Mutating a two-helix minibinder against a Bacteroides CoA-binding protein

The starting design was a 67-residue minibinder that laid two helices across a CoA-binding protein from Bacteroides sp. Its structures, and whether each mutation raised, lowered or preserved binding, were computed rather than measured.

Target sequence: MGKMLVLGAAENPDRYSCKAVKALDRNSYDVVAVGFRPGFIKHIEILDGMPELEDVDTVLLYMGEKKQTEFYDYIIGLKPRRVIFNPGAENPELLEILKKKGIQVVKDCALIMINTDSF

Starting binder sequence: SLEEIAEALEDILIELMHAIKLLKRSGDPDAREAIEILEDEYEEAKQMLEQVEEEIEEEEEEEEENQ

Predicted complex (target, then binder):
């Protein structure tokens, strides 16, 4: 089972990215949090930039399409099996690029998928 | 606060996405106008969330510069 990368993670518990990190951890996934501000979600550090990662299964996007532009090469280079565009993160340009590379694309709320056993 | 507004927009986007999916699955031709209205509201809320996130970032940068 590969890593679950939450890209756009926030420390504030009111945000869905924070809730998703907690839910992934609670369900025993190997979660990595990357965001724009330093912080912690329980024991999980929010990493900065574009850390080198191996064995990433799923990228969960929690940032708007403007911010996604600089991450295209990073996401593609991780060679994930799946990328999930959470509500608000939908990006037709990146979605089409990922589809052409054979990467599964999902437009859905990851937190609901986890909580309903459809993740 | 801007963070509370961002969470509210996230909630709205989830609810709109769910409603749109249900209407599309129904196959009811009378739902077409409702779907268009909800899709327009979804796009507006998405744009608002992106703007609010930019404003949060700007406030954080200003706070760092003033320290």
């Amino acid at each position: 089972m590969g890593k679950m990368l939450v890209l756009g993670a926030a420390e504030n518990p009111d945000r869905y990215s924070c809730k998703a990190v907690k839910a992934l951890d609670r369900n025993s996934y190997d979660v990595v949090a990357v965001g724009f501000r330093p912080g912690f979600i329980k024991h999980i550090e929010i990493l900065d930039g574009m850390p080198e990662l191996e064995d990433v299964d799923t990228v969960l996007l929690y940032m708007g399409e403007k911010k996604q532009t600089e991450f295209y090469d990073y996401i593609i280079g991780l060679k994930p099996r799946r990328v999930i565009f959470n509500p608000g993160a939908e990006n037709p340009e990146l979605l089409e690029i990922l589809k052409k590379k054979g990467i599964q694309v999902v437009k859905d709320c990851a937190l609901i998928m986890i909580n309903t056993d459809s993740f | 606060s801007l963070e509370e507004i961002a969470e509210a927009l996230e909630d709205i986007l989830i609810e709109l996405m769910h409603a749109i999916k249900l209407l599309k699955r129904s196959g009811d031709p009378d739902a077409r106008e409702a779907i268009e209205i909800l899709e327009d509201e979804y796009e507006e809320a998405k744009q608002m969330l992106e703007q609010v996130e930019e404003e949060i970032e700007e406030e954080e940068e200003e706070e760092e510069e003033n320290q």

On the binder's first helix, Glu10 formed a salt bridge with target Arg15, while Leu13, Ile14 and Met17 gathered around target Pro87 and Lys21 paired with target Asp108. On the second helix, binder Tyr42 and Lys46 met the target loop holding Gly88 and Glu90, and a run of glutamates faced the target's Arg15, Arg37, Lys66 and Lys67. Each mutant was built from, and compared with, the best design so far, called the working design.

The first mutation was I14V, on the first helix, where the isoleucine had touched target Tyr16, Pro87 and Cys109. This variant was predicted to gain affinity and became the working design. Valine kept Tyr16 and Pro87 but no longer reached Cys109. Binder Glu7 gained a hydrogen bond to target Asn12 and lost its salt bridge to Lys19, while binder Glu3 and Ala6 drew away from Arg15. The smaller side chain may have let the helix settle more comfortably.

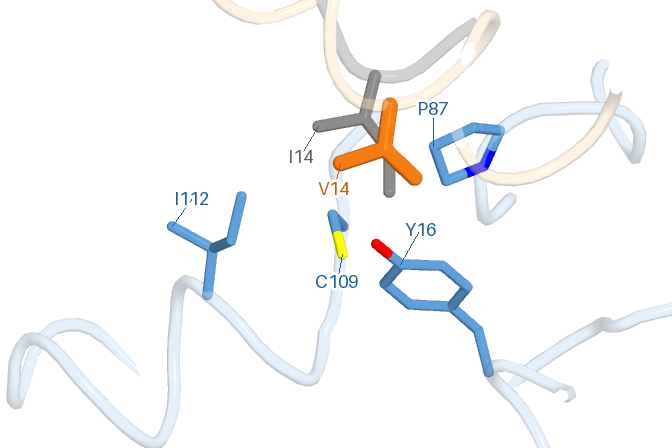
I14V beside target Tyr16, Pro87, Cys109 and Ile112, with the old side chain gray, the new one orange and target residues blue. In every panel, a dashed line is a polar contact in that particular model; the text counts only contacts that most of the models share.

E10K/E60D altered both helices. Besides pairing with target Arg15, binder Glu10 had touched Tyr16 and hydrogen-bonded to its backbone, and binder Glu60 had paired with Arg37. The modelled mutant bound far less tightly than the working design. Neither new residue held a lasting contact. Lysine brought positive charge toward an arginine and could not accept a backbone hydrogen bond, making it the likelier culprit, although the mutations were not separated.

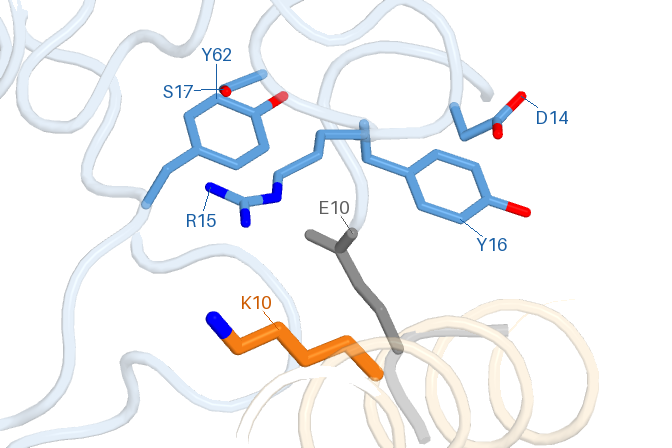
E10K with target Asp14, Arg15, Tyr16, Ser17 and Tyr62.

Y42Q replaced a second-helix tyrosine that had rested against target Glu90 and hydrogen-bonded to both it and the Gly88 backbone. The predicted affinity trailed that of the working design. Glutamine only grazed Glu90, and a new contact between binder Met17 and target Lys107 did not compensate. The rigid ring had probably supplied both a packing surface and the reach to place a hydroxyl at this loop.

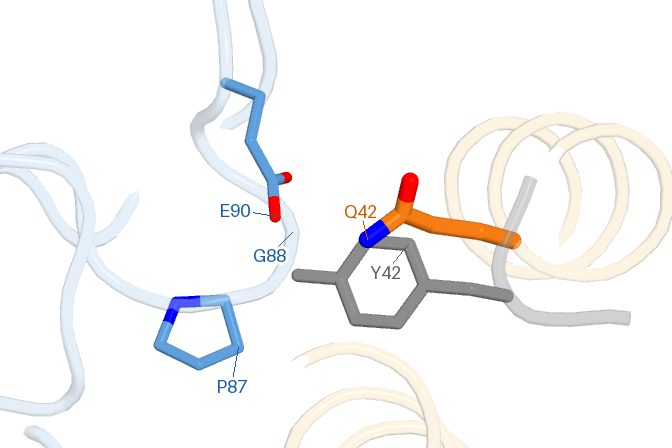
Y42Q with target Pro87, Gly88 and Glu90.

M17I/K21E changed two residues a turn apart. Binder Met17 had lain against target Pro87 and Asp108, while Lys21 had paired with Asp108 and hydrogen-bonded to the Lys107 backbone. With these mutations adopted, the target was expected to be held more weakly. The binder took a different pose, with Ile17 at Gly88 and Glu21 at Pro87. Repulsion between the new glutamate and Asp108 was a plausible cause, but the branched isoleucine could also have contributed.

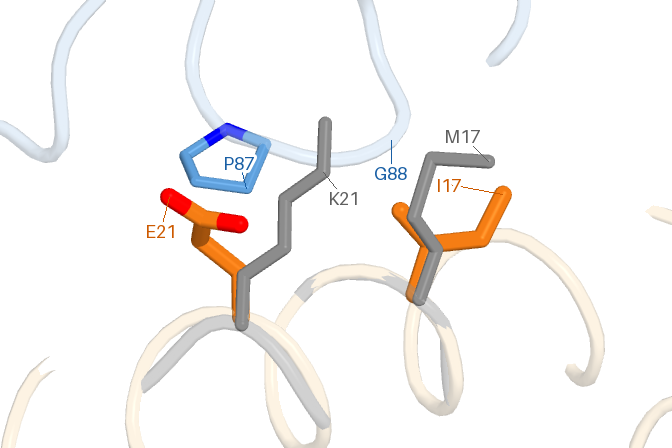
M17I/K21E near target Pro87 and Gly88, with the old binder laid onto the new pose.

E7T replaced a first-helix glutamate that had hydrogen-bonded to target Asn12 while pressing against the similarly charged Asp14. In the prediction, it came out about level with the working design and was not kept. Threonine still touched Asp14 but lost the hydrogen bond, so relief from repulsion may have roughly cancelled that loss.

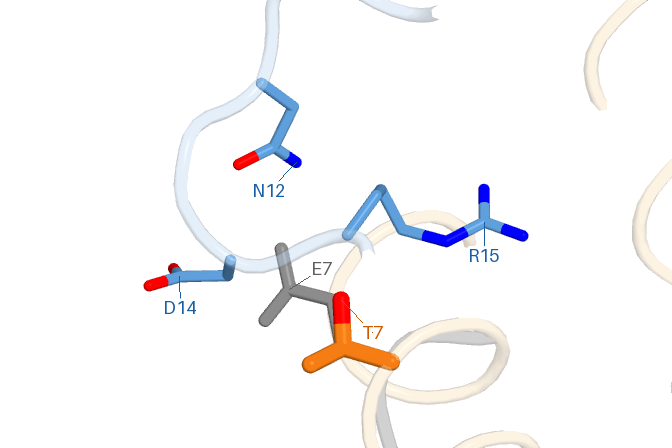
E7T with target Asn12, Asp14 and Arg15.

E54W put tryptophan on the second helix, where glutamate had formed a salt bridge with target Lys66. Its computed effect was a sharp drop in affinity. No reliable pose emerged, so new contacts could not be read. Losing the charge pair and adding a bulky ring at a polar site were both possible reasons.

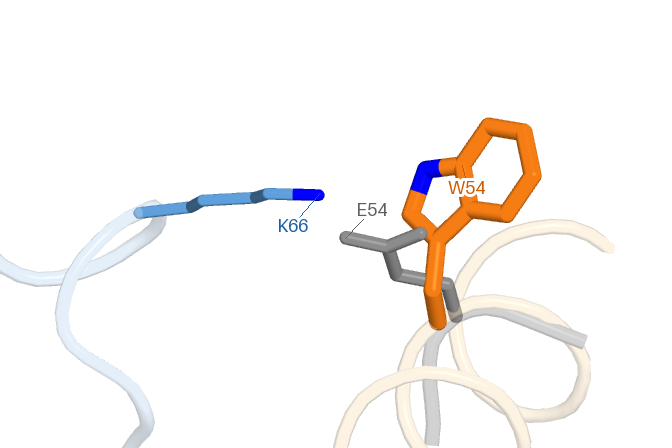
E54W near target Lys66, with the variant laid onto the earlier design's pose.

E3L lay near the binder's amino terminus, where Glu3 in the working design paired with target Arg37. The variant was predicted to lose much of its affinity. Leucine found no stable partner, the pose shifted, and binder Glu50 lost its packing against target Lys66. The salt bridge had perhaps tethered this end and helped to orient the whole binder.

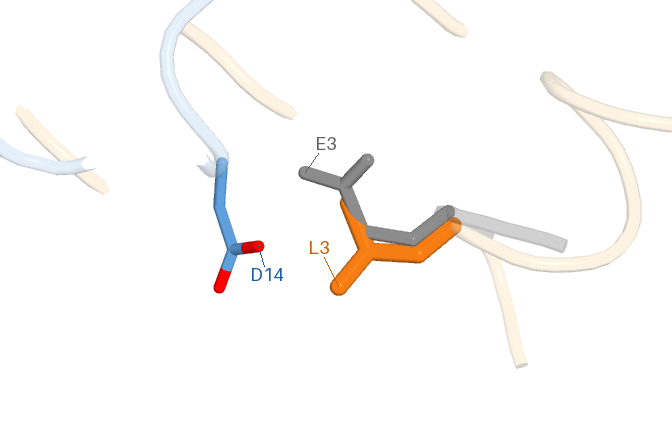
E3L near target Asp14, with the old binder laid onto the new pose.

E53D/E60D shortened two second-helix glutamates, which had paired with target Arg15 and Arg37 respectively. As modelled, this mutant bound about as tightly as the working design, which stayed unchanged. Both aspartates kept their salt bridges, and binder Ile56 came against Arg37. Long, flexible arginines could presumably accommodate shorter partners. This tolerance of E60D also pointed to E10K as the main problem in the earlier pair.

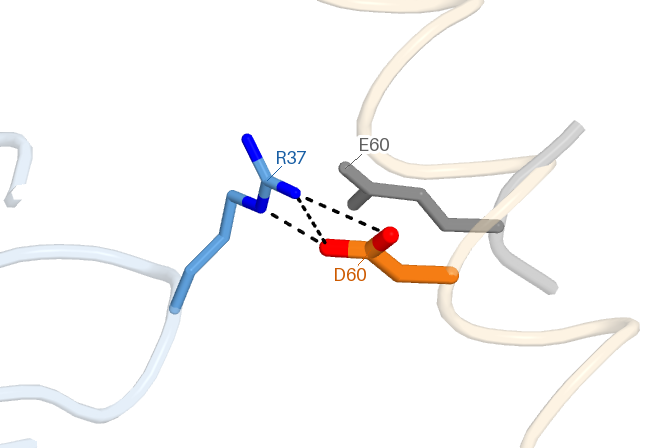
E60D with target Arg37.

L13F/E60Q enlarged a first-helix leucine that had touched target Pro87 and neutralized the glutamate paired with target Arg37. The expected affinity fell far short of the working design's. Phenylalanine reached Gly88 as well as Pro87, and glutamine exchanged the salt bridge for a hydrogen bond. Binder Lys46 and Glu50 lost their packing against target Glu90 and Lys66. The ring may have pried the second helix away, though the lost charge could also have mattered.

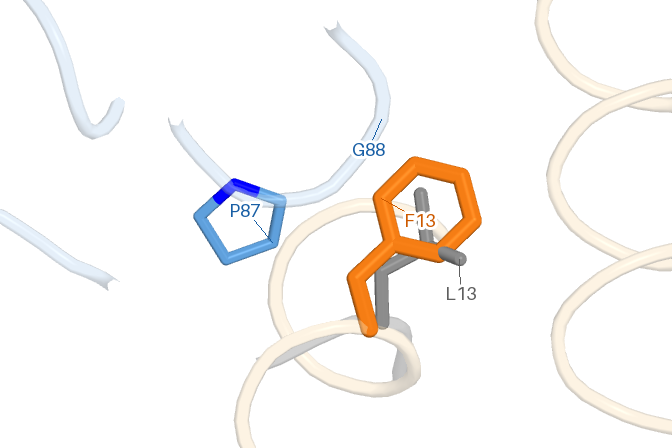
L13F with target Pro87 and Gly88.

E10Q/Y42T changed the binder glutamate that held target Arg15 and Tyr16, together with the tyrosine that held Gly88 and Glu90. With both in place, the predicted hold on the target was far weaker, and no dependable pose was found. Glutamine lacked the charge for a salt bridge and threonine lacked tyrosine's reach, so each helix may have lost an anchor.

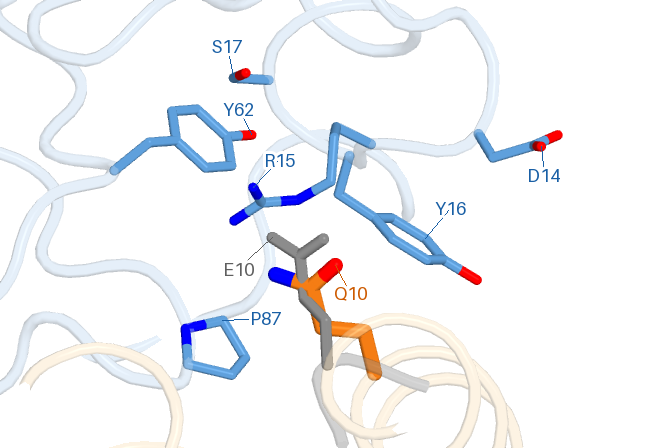
E10Q with target Asp14, Arg15, Tyr16, Ser17, Tyr62 and Pro87.

V14M lengthened the binder valine that sat against target Tyr16 and Pro87. It came out far behind the working design in predicted binding. Methionine reached on to Cys109 and Ile112, and binder Glu3 regained Arg15, but binder Glu7, Met17 and Glu50 lost contacts with target Asn12, Asp108 and Lys66 respectively. Extra bulk here apparently disturbed the fit elsewhere: touching more of the target locally did not improve the whole.

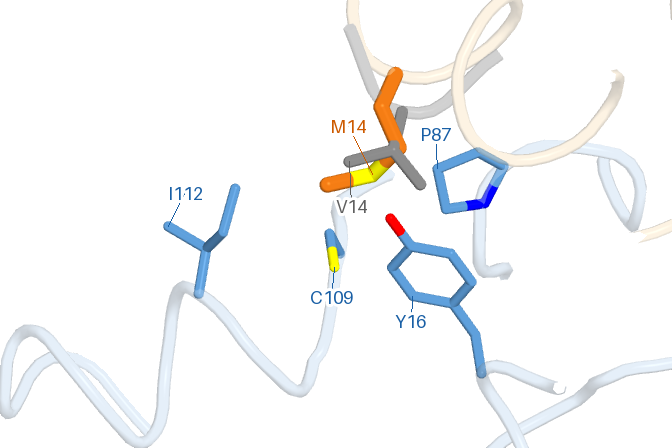
V14M with target Tyr16, Pro87, Cys109 and Ile112.

M17N/Y42F put a polar residue where methionine had met target Pro87 and Asp108, and removed the tyrosine hydroxyl directed at Gly88 and Glu90. The pair lowered the computed affinity. Both new residues touched target Thr116 instead of the former partners, and binder Lys21 lost its salt bridge with Asp108. Poorer nonpolar packing, the missing hydroxyl, or both could have explained the decline.

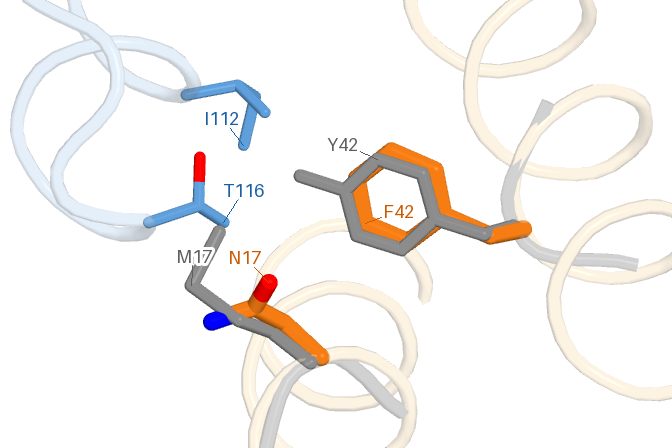
M17N/Y42F near target Ile112 and Thr116, with the old binder laid onto the new pose.

E7V/H18L made two first-helix positions nonpolar. Binder Glu7 had been next to target Asn12 and Asp14, whereas His18 had no regular partner. This variant was predicted to gain affinity and became the working design. Val7 lay against Asp14 and Arg15, and Leu18 met Ile112, although binder Asp11 lost its hydrogen bond to Tyr16. Since removing the charge with E7T had changed little, the added nonpolar packing seemed the likelier benefit, but neither mutation could be credited alone.

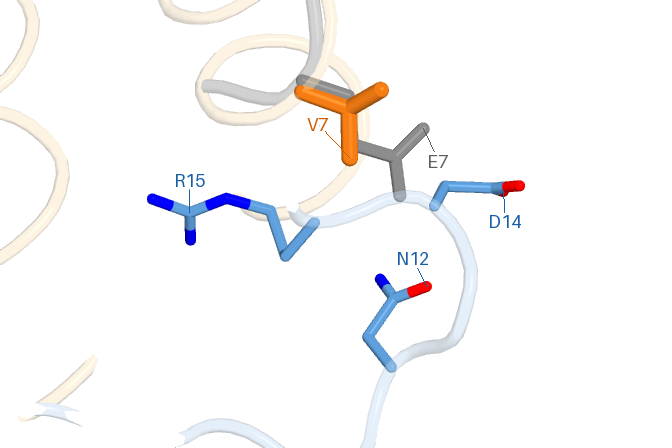
E7V with target Asn12, Asp14 and Arg15.

A6E/E10V moved an acidic group one turn along the first helix. Binder Ala6 had only brushed target Arg15, while Glu10 had engaged Arg15 and Tyr16. The modelled mutant bound less tightly than the working design. Glu6 took over the salt bridge, and Val10 touched Tyr16 without bonding to its backbone. Binder Tyr42 lost its hydrogen bond to target Gly88, and Lys46 its salt bridge to Glu65. Pairing with Arg15 from elsewhere apparently did not replace everything Glu10 had done.

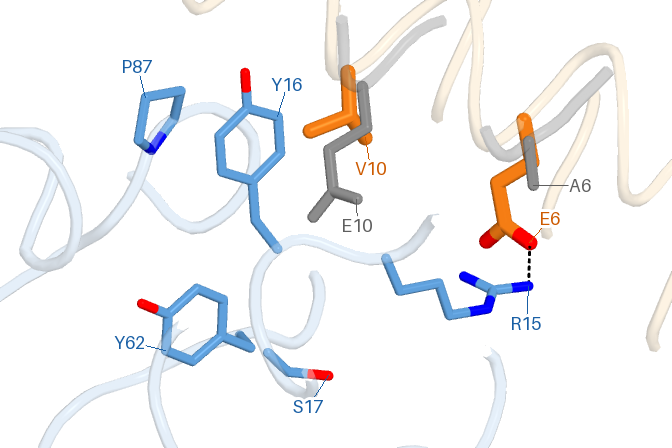
A6E/E10V with target Arg15, Tyr16, Ser17, Tyr62 and Pro87.

V7A/V14Y shrank the binder valine at target Asp14 and Arg15 and enlarged the one at Tyr16 and Pro87. Its predicted affinity was below that of the working design. Alanine made only glancing contact, while tyrosine extended to Cys109 and binder Met17 lost touch with Asp108. This echoed the apparent crowding in V14M, though thinner packing at position 7 may have shared the blame.

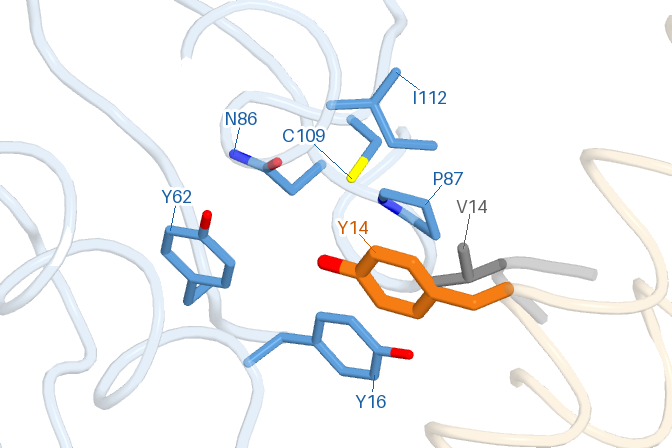
V14Y with target Tyr16, Tyr62, Asn86, Pro87, Cys109 and Ile112.

E53D, now on its own, shortened the second-helix glutamate paired with target Arg15. The target was expected to be held about equally tightly, and the mutation was not kept. Aspartate preserved the salt bridge, again suggesting that either acidic side chain could serve here.

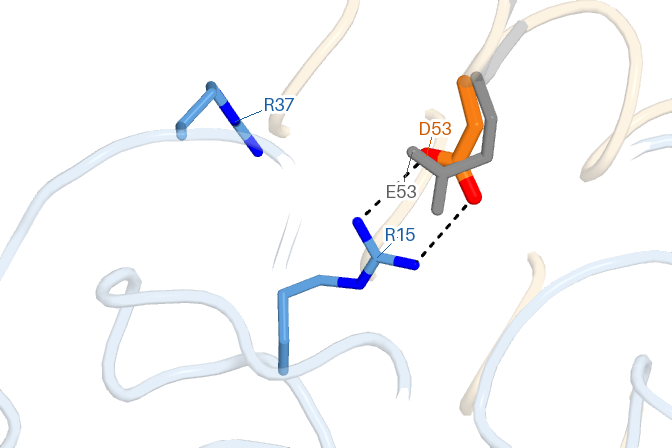
E53D with target Arg15 and Arg37.

The best design overall carried E7V/I14V/H18L. It was predicted to bind far better than the starting design, with a confidently modelled interface.

Final binder sequence: SLEEIAVALEDILVELMLAIKLLKRSGDPDAREAIEILEDEYEEAKQMLEQVEEEIEEEEEEEEENQ

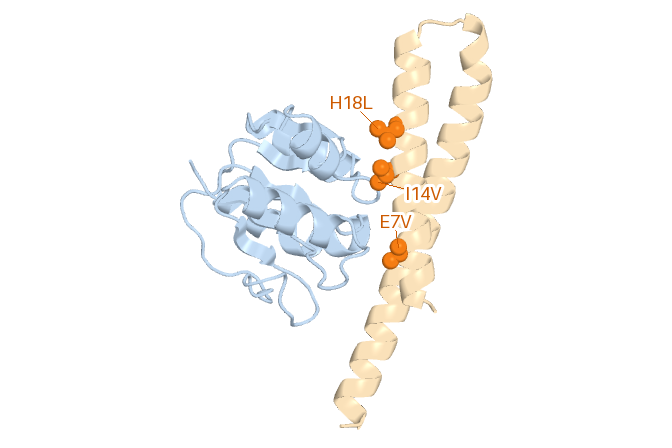
The whole final complex, with the target pale blue, the binder pale orange and side chains that differ from the start as orange spheres.

For this target, the predictions favored a compact nonpolar center surrounded by matched charges. Binder position 14 did best with valine against target Tyr16 and Pro87, with Leu13 and Met17 retained alongside. Valine at 7 and leucine at 18 helped as a pair, extending the packing toward target Arg15 and Ile112. Tyrosine was preferred at 42, where it offered both a ring and a hydroxyl to the target's Gly88 and Glu90.

Around that center, the predictions favored binder glutamates at 3 for target Arg37, at 10 for Arg15 and the Tyr16 backbone, and at 54 for Lys66, with lysine at 21 for Asp108. Positions 53 and 60 accepted either glutamate or aspartate. Binder Lys46, Glu50 and Glu57 also stayed in the interface but were never mutated. The changes to avoid were added bulk at 14 and possibly 13, loss of the tyrosine at 42, and removal or reversal of the paired charges, though the evidence for positions 10, 13, 17, 21 and 60 came only from double mutants.